The starting design was a 120-residue nanobody that sat against its target, a VOC domain-containing protein, using all three complementarity-determining regions (CDRs) and a little of its framework.

Target sequence: MKILQTLSRLYVNDLTSALEFHEELLGSPAAMRFKIPQIGLELAQIENILLIAGSDEALKPFRSTQATFLVDSLDEFKAYLEEKGAEILRGPNKVPTGKNMTVKHPDGSIVEYVEHSNRPENKK

Starting nanobody: QVQLQESGGGLVQAGGSLRLSCAASGSTSSILATGWYRQAPGKQRELLASILNVGYTLYADSVKDRFTISRDNAKNTVYLQINSLKPEDTAVYYCNSLVQIGFLKYKDYWGQGTQVTVSS

Residues are numbered sequentially along each chain, not by an antibody scheme. The binder's CDR3 lay across the target's strands and an adjacent loop, while residues from all three CDRs gathered around a helical segment at target Q38 and I39. All structures and binding changes here came from a prediction model's assessment of each variant, not from measurement.

In round 1, the CDR3 mutation I101R scored level with the starting design and was not kept. Like isoleucine, arginine rested against target P96 and hydrogen-bonded through its backbone to target T97. Elsewhere, binder Q100 gained a hydrogen bond to target N100, and binder Y106 lost contact with target F34. Backbone bonds need no particular side chain, which may explain the tolerance.

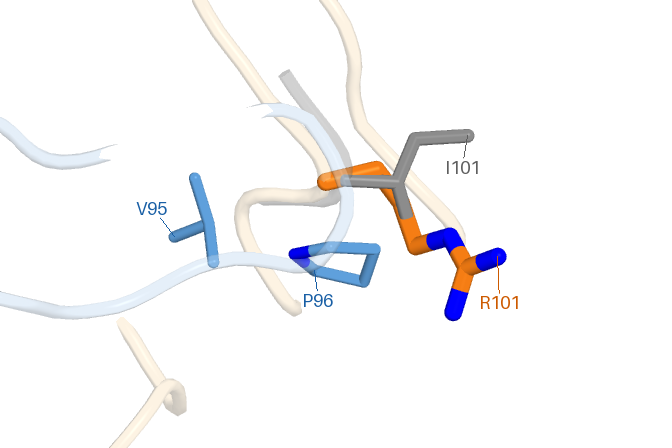
I101R beside target V95 and P96, with the old side chain in gray, the new one in orange and target residues in blue. Here and below, any dashes link polar atoms that lie close in one sampled model; a bond that most other predictions lack is treated as absent in the text.

Round 2 tried L52S in CDR2, which left predicted binding about the same and was set aside. Leucine had packed against target I39 and F62, whereas the small, polar serine only grazed I39, and binder L32 lost its own contact with I39. This hydrophobic packing appeared to be dispensable.

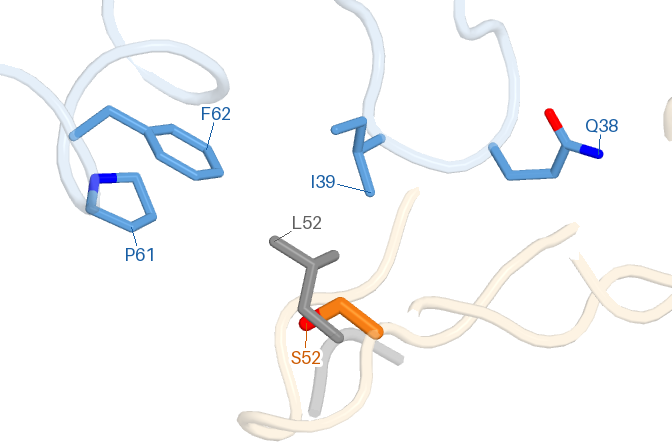
L52S with target Q38, I39, P61 and F62.

L104H, in round 3, made a poorer predicted binder. The CDR3 leucine had lain against target M32, F34 and L50, a nonpolar patch on the strands. Histidine kept those contacts and added a hydrogen bond to target Q45, but that bond probably did not repay the cost of placing a polar ring among hydrophobic groups.

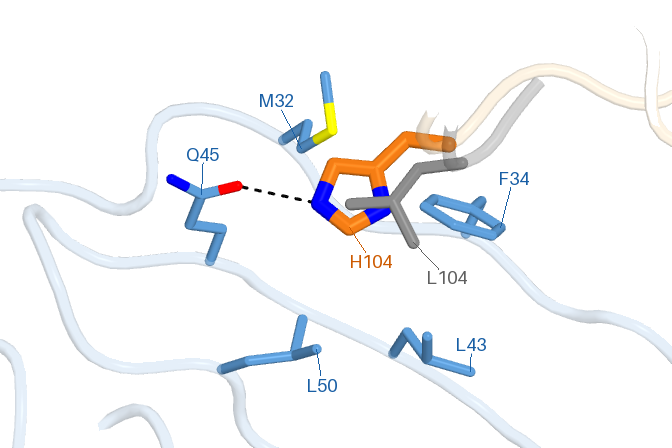
L104H among target M32, F34, L43, Q45 and L50.

In round 4, A33K in CDR1 scored far below the starting design. Alanine had fitted against target Q38, but with lysine the model could not place the binder reliably, so no new contacts could be read. A long, charged side chain likely had no room where a methyl group had sat.

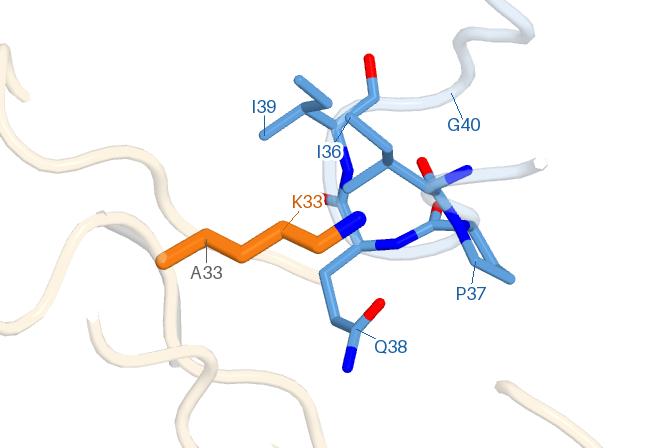
A33K, laid onto the earlier design's pose, near target I36 through G40.

Round 5 introduced F103I in CDR3 and gave a much poorer predicted binder. Phenylalanine had nestled among target L7, T68, L70, V114 and H116, and the variant had no dependable bound arrangement. Isoleucine is also hydrophobic, so the loss suggested that this site needed the reach or flat face of the ring.

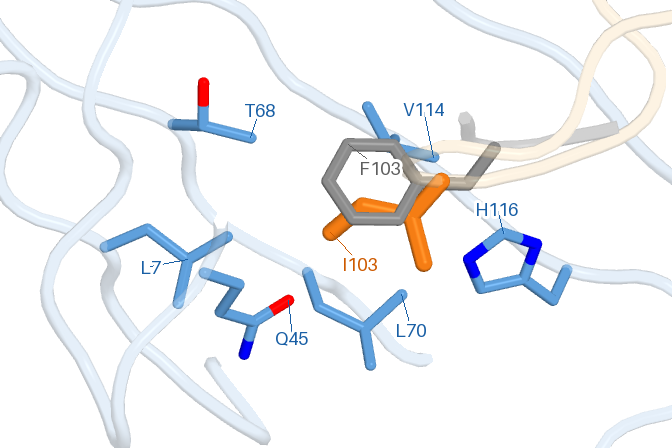
F103I with target L7, Q45, T68, L70, V114 and H116.

With I101L in round 6, predicted binding was essentially unchanged, and isoleucine stayed. Leucine preserved the packing on target P96 and the backbone bonds to target T97, although binder Y106 again slipped from target F34. As with arginine, the main chain seemed to matter more than the side chain.

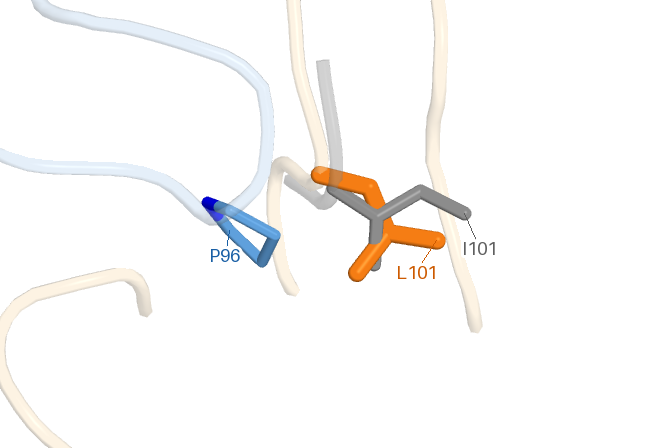
I101L next to target P96.

L104D scored far below the starting design in round 7. Leucine's contacts with target M32, F34 and L50 gave way to a complex too uncertain to interpret. Burying a carboxylate is generally costlier than burying histidine, so both results at this position were consistent with a patch that favored a nonpolar partner.

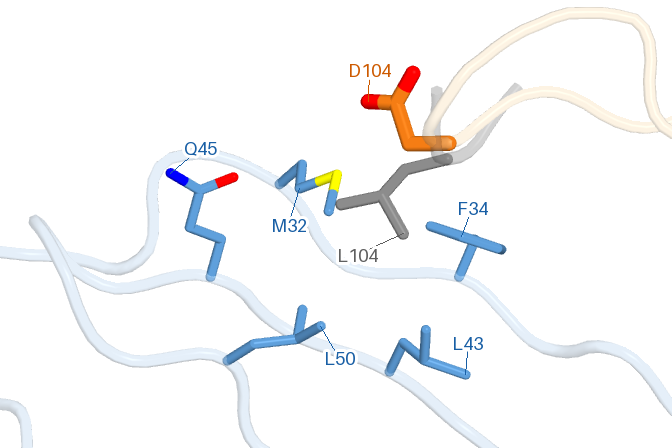
L104D among target M32, F34, L43, Q45 and L50.

Round 8 tested L52F, a far poorer predicted binder. Leucine had touched target I39 and F62, whereas the phenylalanine variant could not be positioned with confidence. Since serine had been tolerated here, excess bulk was the likeliest cause.

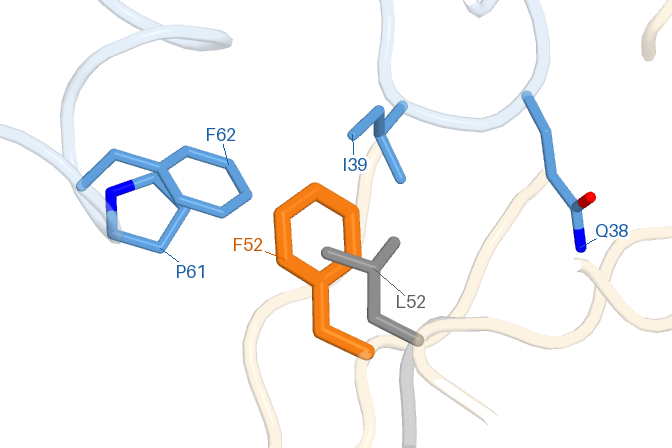
L52F with target Q38, I39, P61 and F62.

In round 9, Q100E in CDR3 scored above the starting design, and the variant became the working design. Glutamine had only brushed target V95 and N100, while glutamate packed against V95. It also brought a negative charge close to target E112, which would ordinarily be unfavorable. Closer packing may have outweighed the repulsion, but the contacts did not fully explain the gain.

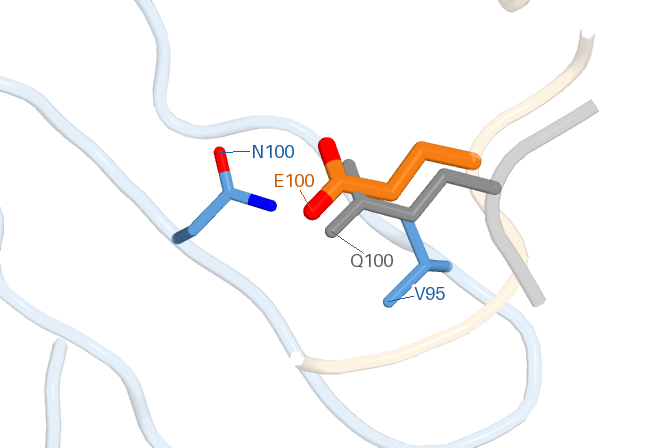
Q100E beside target V95 and N100.

Round 10 added Y56H in CDR2, which gave a better predicted binder and was carried forward with E100. In the working design, tyrosine had packed against target E57 and P61 and hydrogen-bonded to the E57 backbone. Histidine retained these interactions, reached target K60 and formed a hydrogen bond to the E57 side chain. The smaller ring, with its hydrogen-bonding nitrogens, plausibly suited this charged helical surface better.

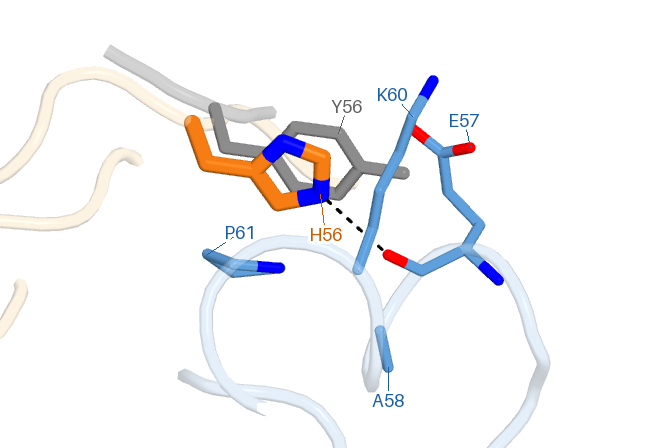
Y56H with target E57, A58, K60 and P61.

The CDR2 mutation S50Q, in round 11, scored far below the working design. Serine had both packed against target Q38 and bonded to its backbone, and glutamine kept only the bond. Binder A33, L47 and L52 also lost their packing on target Q38, P37 and I39, respectively. New contacts appeared, from binder S30 to the target K94 backbone, binder L52 to target P61 and binder D108 to target Q38, but evidently did not compensate. The longer side chain seemed to have shifted the binder out of its close fit around Q38.

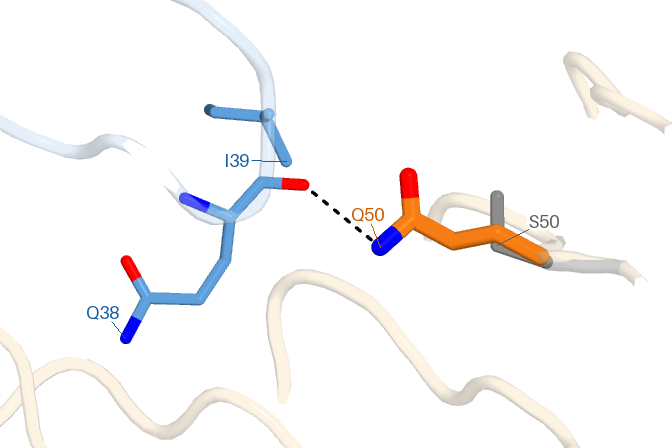
S50Q near target Q38 and I39, with the old binder laid onto the new pose.

Round 12 placed S30D in CDR1 and produced a poorer predicted binder. Aspartate, like serine, made only glancing contact with target K94, so the opposite charges formed no evident salt bridge. Binder E100 meanwhile lost its packing on target V95, which may have contributed to the decline.

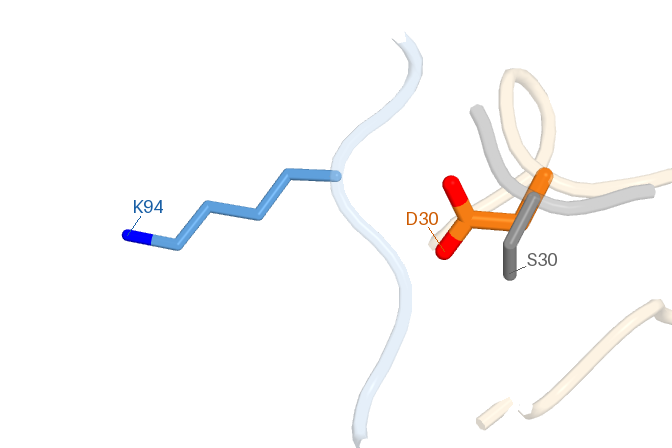
S30D next to target K94.

S30N, in round 13, scored above the working design and was retained alongside H56 and E100. Where serine had scarcely reached target K94, asparagine hydrogen-bonded to that residue's backbone. Asparagine is longer than serine and, unlike aspartate, has a side chain that can donate a hydrogen bond, which could account for how all three behaved.

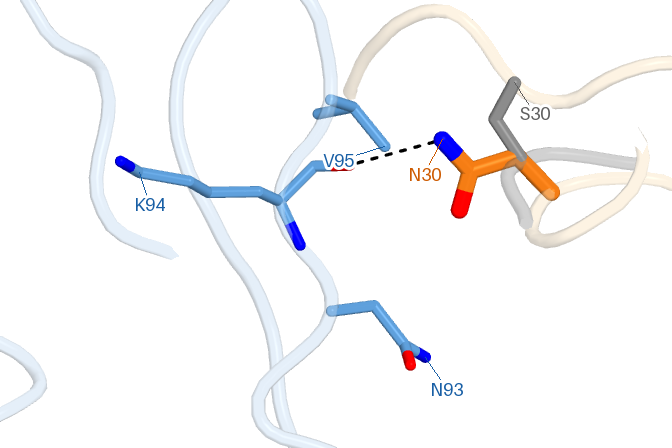
S30N beside target N93, K94 and V95.

In round 14, Y106F in CDR3 scored on a par with the working design and was not adopted. Both rings lay against target F34 and I36, suggesting that the tyrosine hydroxyl added little to this hydrophobic contact.

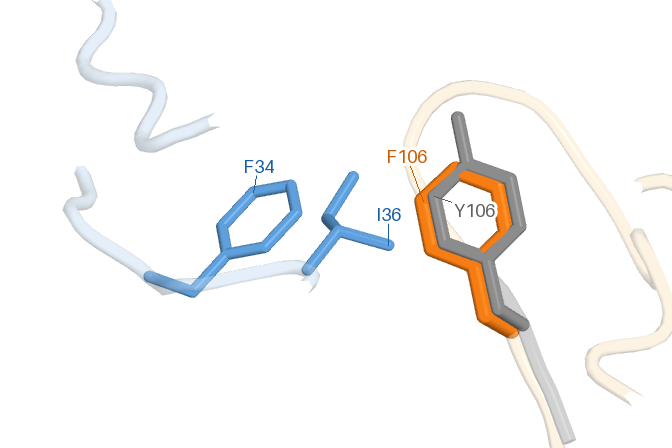
Y106F with target F34 and I36.

Round 15 repeated I101L on the updated working design, and the variant was again neither a better nor a poorer predicted binder. Leucine kept the contact with target P96 and the main-chain pairing with target T97. It also restored a backbone hydrogen bond to T97 that the working design lacked, and binder N30 gained packing on target V95. These additions made no apparent difference, and I101 remained.

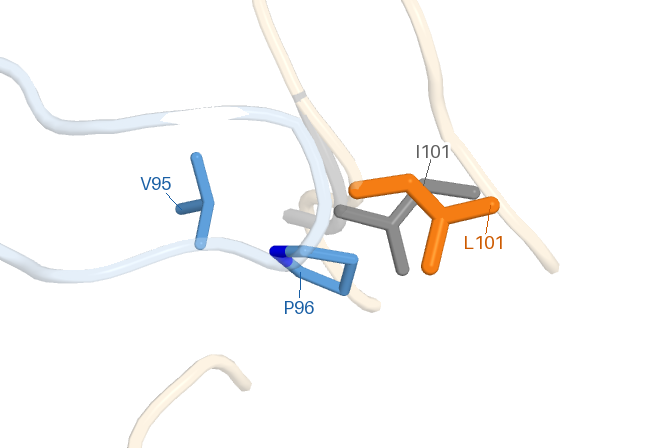
I101L beside target V95 and P96.

N53H in CDR2 scored about the same as the working design in round 16 and was left out. Neither asparagine nor histidine made a persistent contact with the target, so there was presumably little to gain or lose.

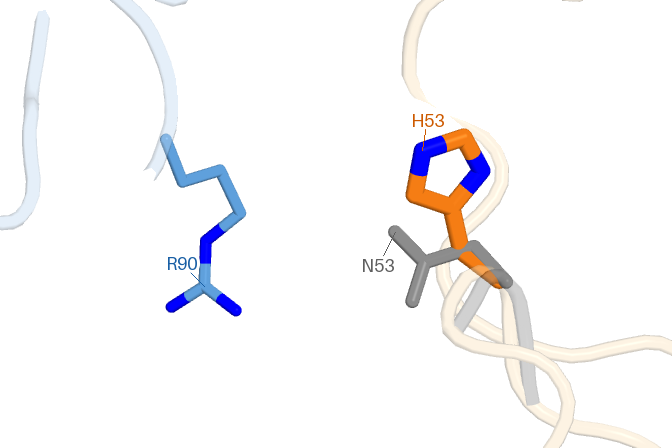
N53H with target R90.

The best design overall carried S30N, Y56H and Q100E. It was a far better predicted binder than the starting nanobody, and its interface was modelled with confidence. In that model, binder E100 also hydrogen-bonded to target N100, while binder H56 kept its bond to the backbone of target E57 but not the one to its side chain.

Final nanobody: QVQLQESGGGLVQAGGSLRLSCAASGSTSNILATGWYRQAPGKQRELLASILNVGHTLYADSVKDRFTISRDNAKNTVYLQINSLKPEDTAVYYCNSLVEIGFLKYKDYWGQGTQVTVSS

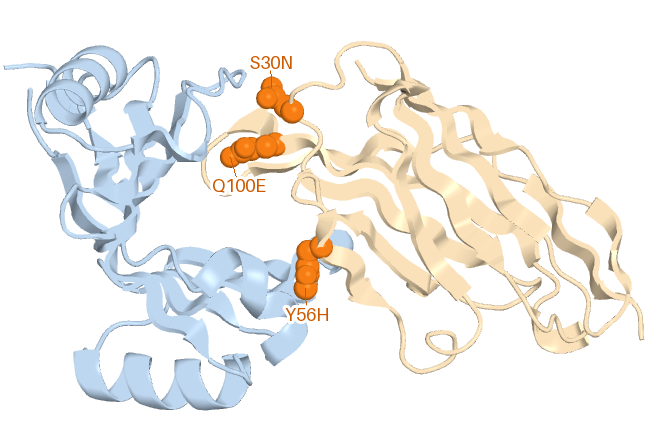
The whole final complex, with the target in pale blue, the binder in pale orange and the side chains from S30N, Y56H and Q100E as orange spheres.

Taken together, the predictions favored a binder that covered the target's strands with hydrophobic CDR3 side chains: phenylalanine at 103, leucine at 104 and either tyrosine or phenylalanine at 106. They favored small residues at binder positions 33 and 50, fitting closely around target Q38, which binder N96 and D108 also hydrogen-bonded. The gains came from polar residues, namely asparagine at 30 to reach the target K94 backbone, histidine at 56 against the helix bearing target E57, and glutamate at 100 beside target V95. Binder positions 101 and 53 tolerated the mutations tried, and 52 accepted a smaller residue. The predictions disfavored added bulk at 33, 50 or 52, a polar or charged group at 104, isoleucine in place of the ring at 103, and aspartate at 30 despite the nearby target lysine.